# Design review: a minibinder for a DUF2508 domain-containing protein

The target is the DUF2508 domain-containing protein from Sporosarcina newyorkensis.

Target sequence: MLFGKKNKLKKEYDDRLRDLMLEAKEDWERAREVESYINDYDEDVLTQRKMAECRYFYLFREAKIRNLGNG

Starting binder sequence: MSEERYDSDIAKETFKEILEDLIKEHGGSPELAKRLRELFEIEVEKIKRARNPEEALEILRRAEGKIEEIIKEFRKKN

In silico complex, binder last:
Amino acid sequence: MLFGKKNKLKKEYDDRLRDLMLEAKEDWERAREVESYINDYDEDVLTQRKMAECRYFYLFREAKIRNLGNG
Amino acid sequence: MSEERYDSDIAKETFKEILEDLIKEHGGSPELAKRLRELFEIEVEKIKRARNPEEALEILRRAEGKIEEIIKEFRKKN
């Protein structure tokens, strides 16, 4: 029975990663919405959308590789 | 014998894809491409030293600010 510190740290890490992924997804969706509302080119808005996409896809790829529930 | 704790290639490849898209969207100026590729090389060294995904994510977040500054400087130059 190996309860305690390891399970708590892994749960905290998984929860934190999930929060970061959700935040990145929301930033990506918000940037897409702003971009669709503005008809003109705005390089800052475009850059923010692509970098939010970068962070989200990176986190998603890392989560898939590390998809080990309790392991 | 490699350990699969953190694969810096994932962060590097994702970042490179985004940089190539940004270069295309801004018209592909050779000067802009050179400046962004120089930044990429510097940030890749930091990504290689990262120990976990949270550190790599922080590097990417700081790099966004640097990318924005480079793009603004290029536009101001006209």
């Amino acid at each position: 029975m190996l309860f305690g510190k390891k399970n708590k740290l892994k749960k905290e890490y998984d929860d934190r990663l999930r929060d970061l992924m959700l935040e990145a997804k929301e930033d990506w969706e918000r940037a897409r919405e702003v971009e669709s509302y503005i008809n003109d080119y705005d390089e800052d808005v475009l850059t923010q959308r692509k970098m939010a996409e970068c962070r989200y896809f990176y986190l998603f790829r890392e989560a898939k590789i590390r998809n080990l529930g309790n392991g | 014998m490699s350990e699969e704790r953190y694969d810096s290639d994932i962060a590097k490849e994702t970042f490179k894809e985004i940089l190539e898209d940004l270069i295309k969207e801004h018209g592909g100026s050779p000067e802009l491409a050179k400046r962004l590729r120089e930044l990429f090389e510097i940030e890749v060294e930091k990504i290689k030293r990262a120990r976990n995904p949270e550190e790599a994510l922080e590097i990417l977040r700081r790099a966004e600010g640097k990318i924005e500054e480079i793009i603004k400087e290029f536009r101001k130059k006209n």

All structures here, and the binding outcomes drawn from them, are computed rather than measured.

## 1. Glutamine in place of Glu54

With glutamine in place of the binder's Glu54, predicted affinity falls sharply against the reference, the best design so far and at this point the starting one. Glu54, on helix 3, rests against target Tyr13 and Arg16 and forms a salt bridge with the arginine. Glutamine has a similar size but no charge, and the candidate finds no reliable pose, suggesting that the charge pair matters. Glu54 stays.

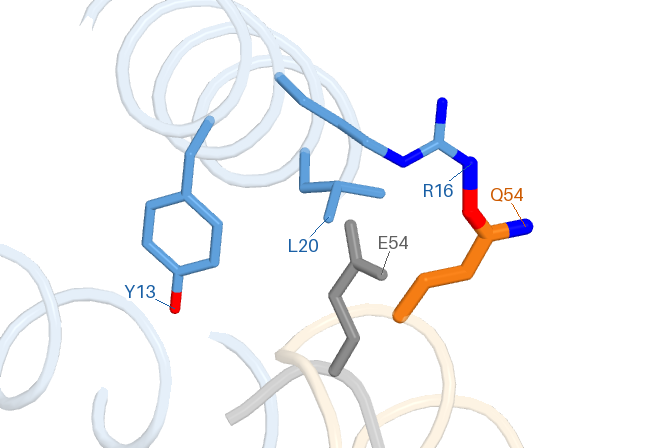
Glutamine (orange) in place of binder Glu54 (gray), with target Tyr13, Arg16 and Leu20 in blue. These views use one predicted model apiece and draw its polar contacts as dashes; the text goes by what most predictions agree on, which may be fewer bonds.

## 2. Valine in place of Lys72

At a glance, valine in place of Lys72 seems to hurt predicted binding badly. Neither side chain holds a steady target contact from this helix 3 position, yet the pose shifts. Binder Ile10 leaves target Tyr58, Arg61 and Ile65 for Phe57, while binder Ile18 and Leu22 pick up target Met51 and Glu43, respectively. Local contacts do not explain the shift, and the swap is dropped.

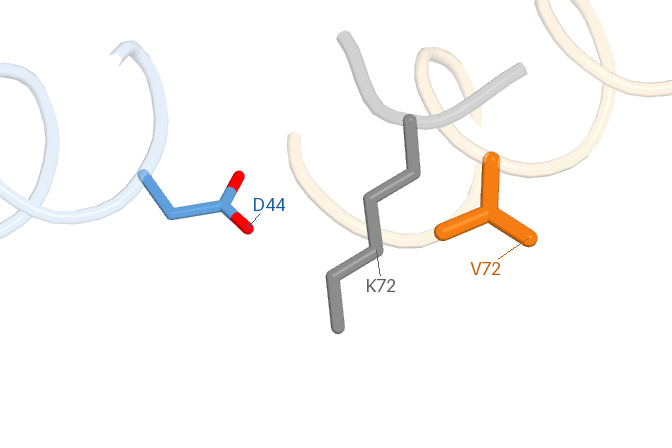
Valine in place of binder Lys72, shown with target Asp44.

## 3. Tryptophan in place of Leu60

If the binder takes on tryptophan in place of Leu60, its engagement with the target is expected to be severely impaired. Leu60 lies on helix 3 against target Cys54 and Tyr58. With tryptophan, the binder cannot be placed with confidence, perhaps because the large indole ring crowds a closely fitted spot. The reference keeps leucine.

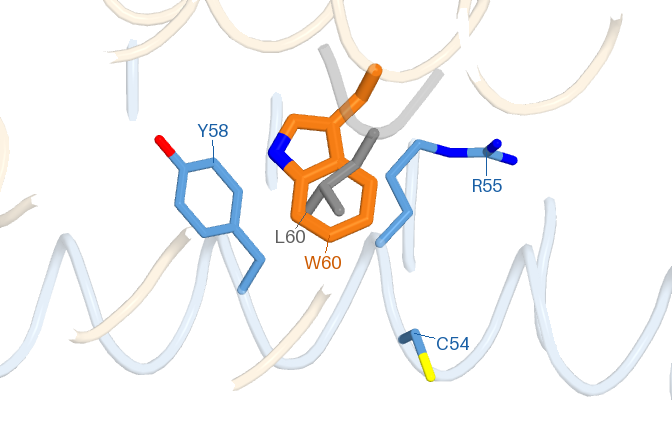
Tryptophan in place of binder Leu60, with target Cys54, Arg55 and Tyr58.

## 4. Tryptophan in place of Arg61

Versus the reference, tryptophan in place of the binder's Arg61 is predicted to bind far worse. This helix 3 arginine only grazes target Arg55, yet the candidate has no dependable pose. So faint a contact does not explain the loss, though a rigid ring may be harder to accommodate than a flexible chain. The swap is set aside.

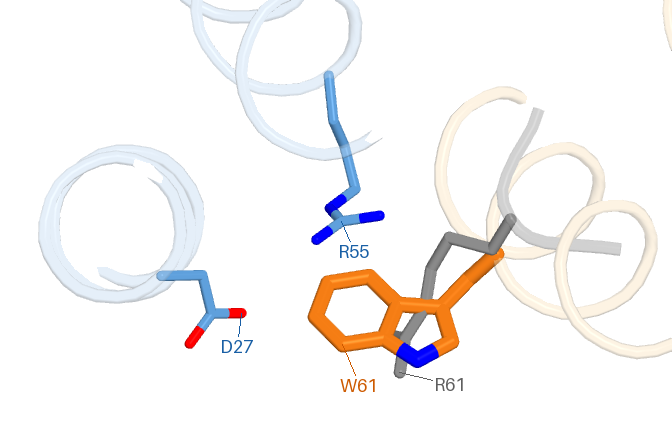
Tryptophan in place of binder Arg61, with target Asp27 and Arg55.

## 5. Methionine in place of Glu64

The candidate with methionine in place of Glu64 is modelled as a much worse binder than the reference. Glu64, on helix 3, lies against target Met51 and pairs with the charge of target Arg55. Methionine could supply nonpolar contact but cannot form a salt bridge, which may be why no convincing complex emerges. Glutamate is retained.

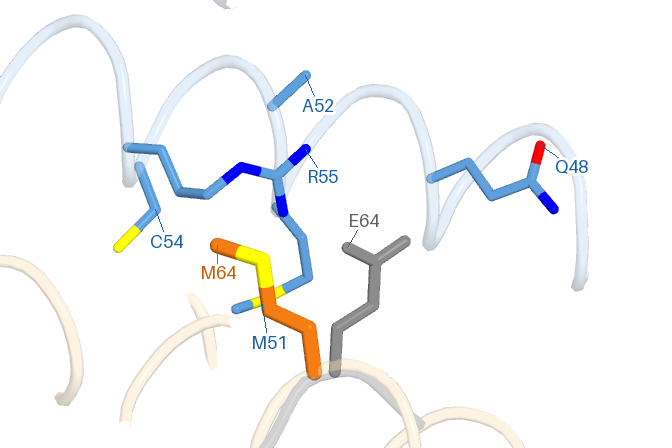
Methionine in place of binder Glu64, laid onto the reference pose, with target Gln48, Met51, Cys54 and Arg55.

## 6. Valine in place of Leu60

Computed affinity drops steeply from the reference with valine in place of Leu60, and the binder's placement becomes uncertain. Valine is shorter and less suited to a helix, so it may fail to reproduce leucine's fit against target Cys54 and Tyr58. Together with the tryptophan result, this suggests that size and shape matter here beyond being nonpolar. Leu60 stays.

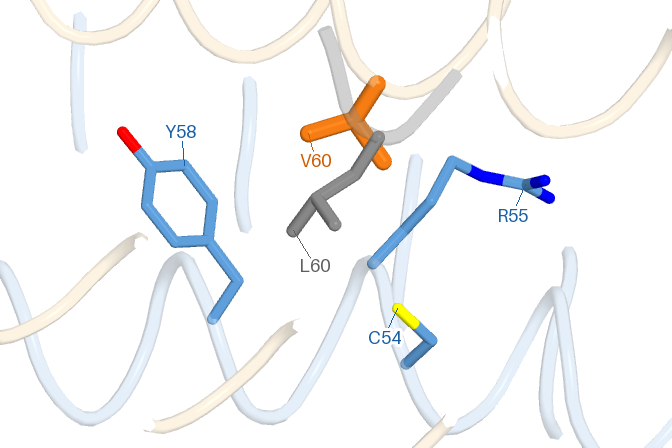
Valine in place of binder Leu60, with target Cys54, Arg55 and Tyr58.

## 7. Arginine in place of Lys72

On a first look, arginine in place of Lys72 seems neutral for predicted binding. Arginine forms a salt bridge with target Asp44, where lysine has no steady partner, but the new contact brings no clear benefit. Given the valine result, the position may simply prefer a long, positive, helix-friendly residue. The reference is unchanged.

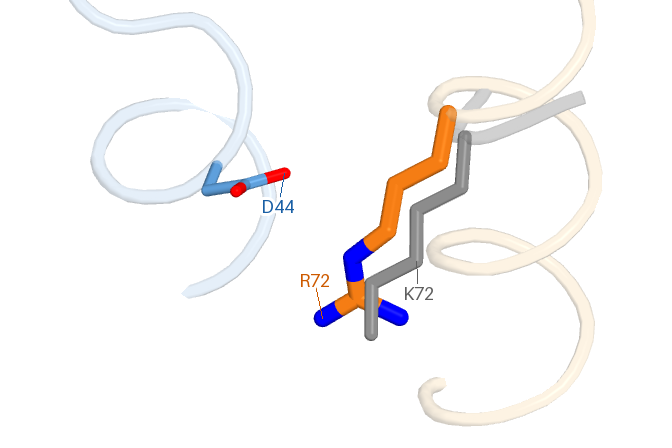
Arginine in place of binder Lys72, shown with target Asp44.

## 8. Aspartate in place of Ile10

If aspartate goes in place of Ile10, the binder's hold on the target is expected to weaken greatly. Ile10, on helix 1, nestles against target Tyr58, Arg61 and Ile65. Aspartate yields no trustworthy pose. A short, charged side chain probably covers the tyrosine and isoleucine poorly, even with an arginine nearby. The swap is dropped.

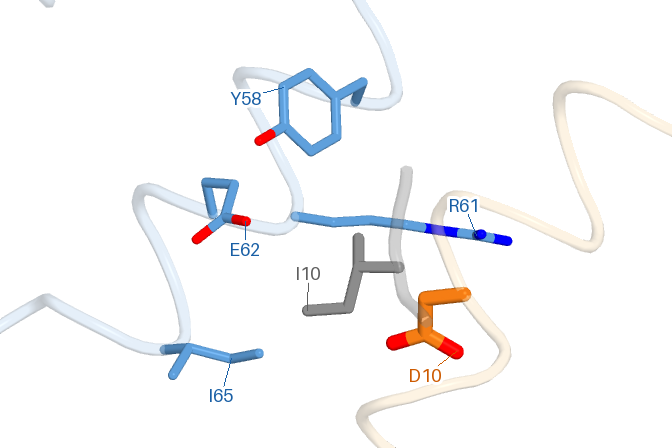
Aspartate in place of binder Ile10, laid onto the reference pose, with target Tyr58, Arg61, Glu62 and Ile65.

## 9. Methionine in place of Phe15

Compared with the reference, methionine in place of Phe15 binds far worse in the prediction. Phe15, on helix 1, only brushes target Met51 and Cys54, so its contacts hardly account for the candidate's lack of a settled pose. The ring may help hold the binder's own helices together in a way that flexible methionine cannot. Phe15 remains.

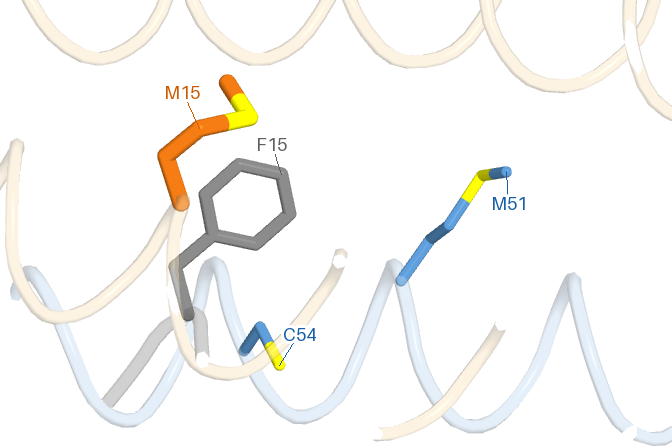
Methionine in place of binder Phe15, with target Met51 and Cys54.

## 10. Glycine in place of Ile10

For this target, the candidate with glycine in place of Ile10 is a far poorer predicted binder than the reference. Isoleucine's contacts with target Tyr58, Arg61 and Ile65 dwindle to a light touch on the arginine. Binder Thr14 also loses target Tyr58 and its hydrogen bond to target Arg61, and binder Leu22 loses target Thr47. New contacts, including binder Ile47 with target Tyr58, do not compensate. Like aspartate, glycine points to a need for nonpolar bulk here, and isoleucine stays.

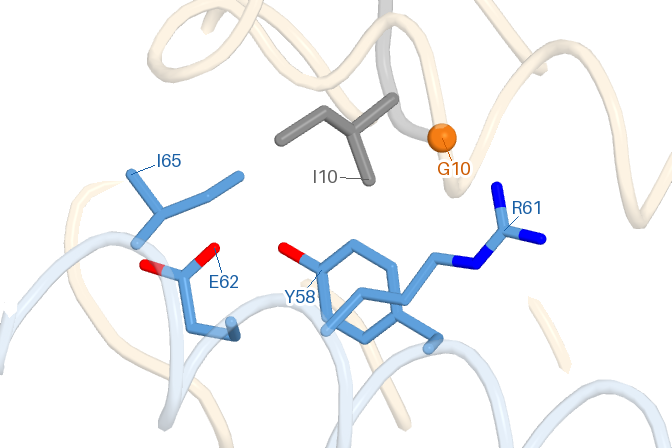
Glycine in place of binder Ile10, with target Tyr58, Arg61, Glu62 and Ile65.

## 11. Valine in place of Ile18

Predicted affinity holds at about the reference level with valine in place of Ile18. Both residues reach from helix 1 to target Lys50 and Cys54. Valine keeps the branched, nonpolar shape with one carbon fewer, which this position apparently can spare. With no clear gain, the swap is not carried forward.

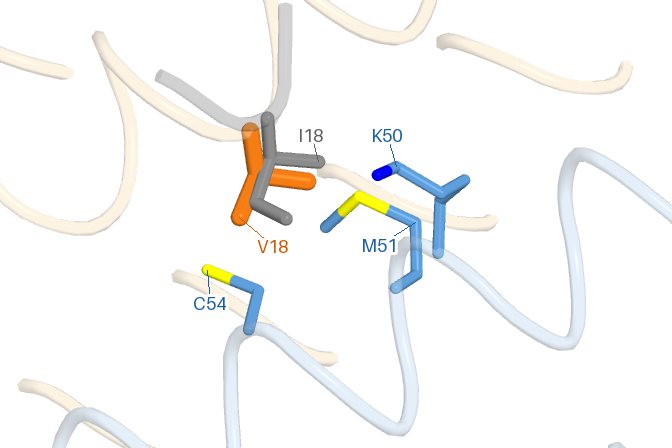
Valine in place of binder Ile18, with target Lys50, Met51 and Cys54.

## 12. Glutamate in place of Ile67

In brief, glutamate in place of Ile67 seems to do heavy damage to modelled binding. Ile67, on helix 3, makes a nonpolar contact with target Met51, whereas the candidate has no well-defined placement. Burying a carboxylate beside methionine would strip away its water without offering an opposite charge, a plausible cause. Isoleucine is kept.

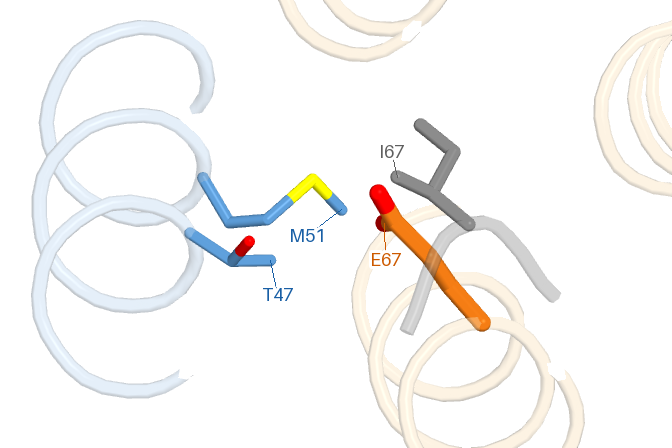
Glutamate in place of binder Ile67, with target Thr47 and Met51.

## 13. Tryptophan in place of Thr14

If the binder carries tryptophan in place of Thr14, its engagement is predicted to suffer greatly. Thr14, on helix 1, fits among target Cys54, Phe57 and Tyr58 and hydrogen-bonds to target Arg61. Tryptophan removes the hydroxyl and adds considerable bulk, and either change could explain why no reliable complex appears. The reference stands.

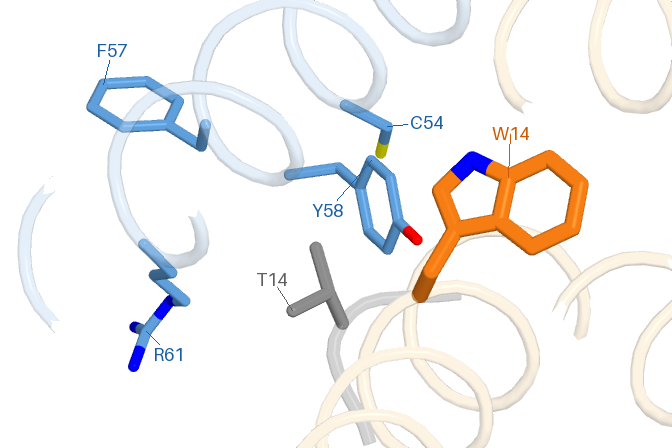
Tryptophan in place of binder Thr14, with target Cys54, Phe57, Tyr58 and Arg61.

## 14. Aspartate in place of Glu64

Against the reference, aspartate in place of Glu64 is computed to bind much worse, and the pose is left uncertain. The charge survives, but the shorter chain may not both lie along target Met51 and reach target Arg55. Read alongside methionine, this suggests that the position needs length and charge together. Glu64 stays.

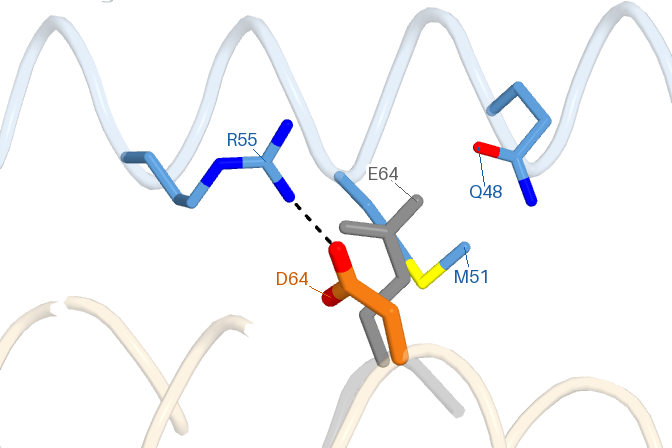
Aspartate in place of binder Glu64, with target Gln48, Met51 and Arg55.

## 15. Valine in place of Pro53

The candidate with valine in place of Pro53 is a better predicted binder than the reference. Valine touches the same target residues as proline, Tyr58 and Glu62, while binder Glu25 gains a salt bridge with target Lys50. Removing the rigid proline ring from this end of helix 3 may let the binder settle differently, though the local contacts do not reveal the cause. This candidate becomes the reference.

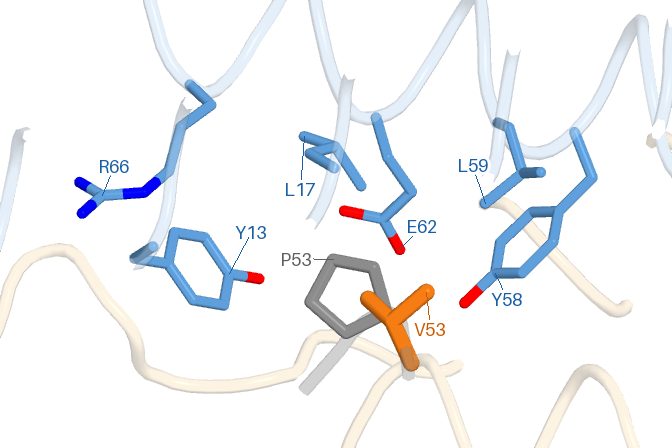
Valine in place of binder Pro53, with target Tyr13, Leu17, Tyr58, Leu59, Glu62 and Arg66.

## 16. Asparagine in place of Asp21

Relative to the new reference, predicted affinity decreases with asparagine in place of Asp21. On helix 1, aspartate forms a salt bridge with target Lys50, while neutral asparagine merely rests against it. Binder Thr14 loses target Phe57, and binder Phe15 loses target Met51 and Cys54. The missing charge pair and packing probably outweigh the gains, which include hydrogen bonds from binder Tyr6 and His26 to target Tyr58 and Glu43, respectively. Asp21 is retained.

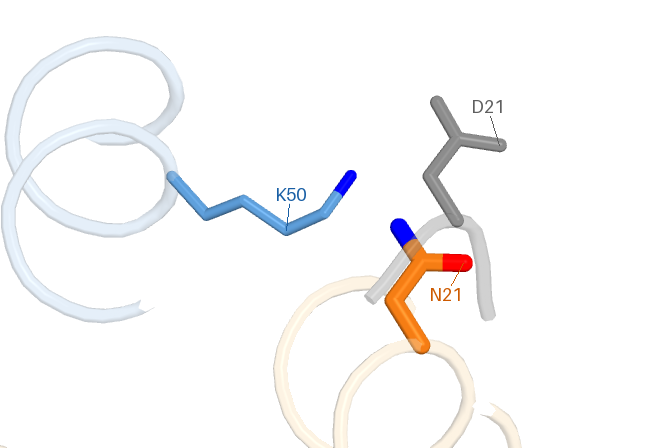
Asparagine in place of binder Asp21, shown with target Lys50.

## 17. Tyrosine in place of Thr14

On a quick reading, tyrosine in place of Thr14 seems very harmful to predicted binding. Threonine's fit among target Cys54, Phe57 and Tyr58 and its hydrogen bond to target Arg61 give way to an unresolved pose. Tyrosine has a hydroxyl too, but at the far end of a ring. As with tryptophan, crowding is a likely cause, and Thr14 stays.

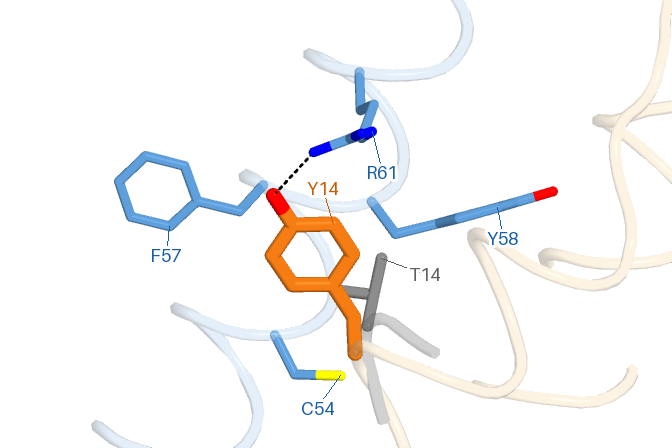
Tyrosine in place of binder Thr14, with target Cys54, Phe57, Tyr58 and Arg61.

## 18. Tryptophan in place of Glu4

If the binder takes tryptophan in place of Glu4, its engagement is expected to be far weaker. In the reference, Glu4 sits in a loop and leans on target Tyr13. An indole could in principle stack on that ring, but the candidate has no credible placement. The old contact alone does not explain so large a loss. The swap is dropped.

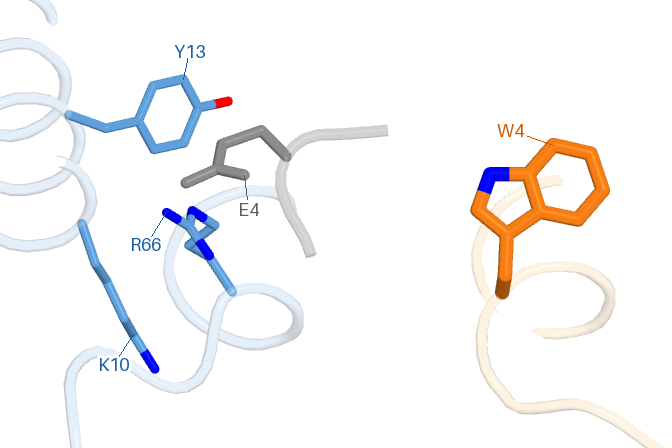
Tryptophan in place of binder Glu4, laid onto the reference pose, with target Lys10, Tyr13 and Arg66.

## 19. Phenylalanine in place of His26

Versus the reference, phenylalanine in place of His26 is predicted to bind better. His26, on helix 1, touches target Glu43 and hydrogen-bonds to target Tyr41 and Thr47. Phenylalanine gives up those bonds, keeps Glu43 and adds target Leu46. Elsewhere, binder Asp21 gains packing against target Lys50, binder Glu25 loses its salt bridge to that lysine, and binder Leu22 leaves target Thr47. Nonpolar cover for Leu46 may be worth more than the lost polar contacts. The swap is kept.

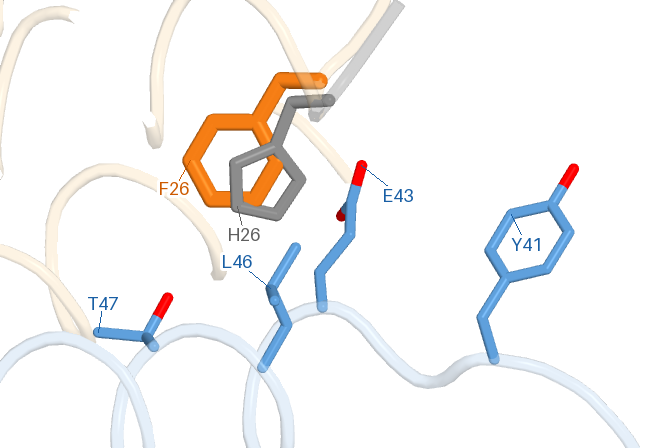
Phenylalanine in place of binder His26, with target Tyr41, Glu43, Leu46 and Thr47.

## The final design and what the predictions favor

The best design overall has valine in place of Pro53 and phenylalanine in place of His26. It is predicted to bind far better than the start, with a confidently modelled interface.

Final binder sequence: MSEERYDSDIAKETFKEILEDLIKEFGGSPELAKRLRELFEIEVEKIKRARNVEEALEILRRAEGKIEEIIKEFRKKN

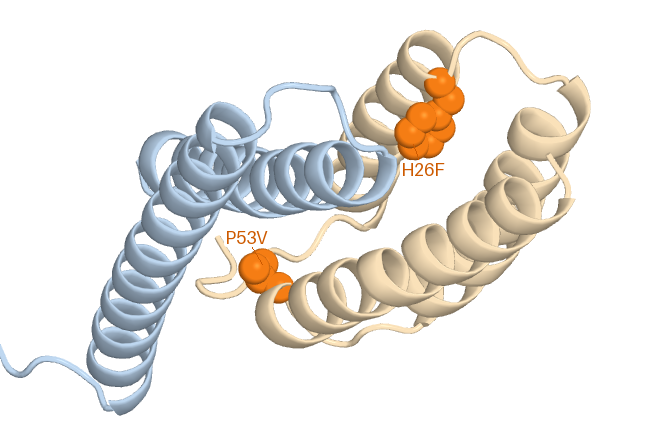
The final complex, with the target pale blue, the binder pale orange and the changed side chains, Val53 and Phe26, as orange spheres.

The predictions favor a binder whose helices 1 and 3 fit closely around target Met51, Cys54 and Tyr58. On the binder, that means nonpolar bulk at Ile10 and Ile67, leucine's shape at position 60, and a small hydrogen-bonding residue at Thr14. Valine is preferred to proline at 53 and phenylalanine to histidine at 26, while 18 accepts isoleucine or valine.

They also favor acidic partners for the target's positive charges: binder Asp21 for target Lys50, binder Glu54 for target Arg16, and binder Glu64, at its full length, for target Arg55.

The modelled results argue against neutralizing those acids, putting an acid at binder position 10 or 67, or introducing large rings at 4, 14, 60 or 61. Little contact with the target does not make a position free to change: the predictions prefer keeping the binder's Phe15 and a long, positive side chain at 72.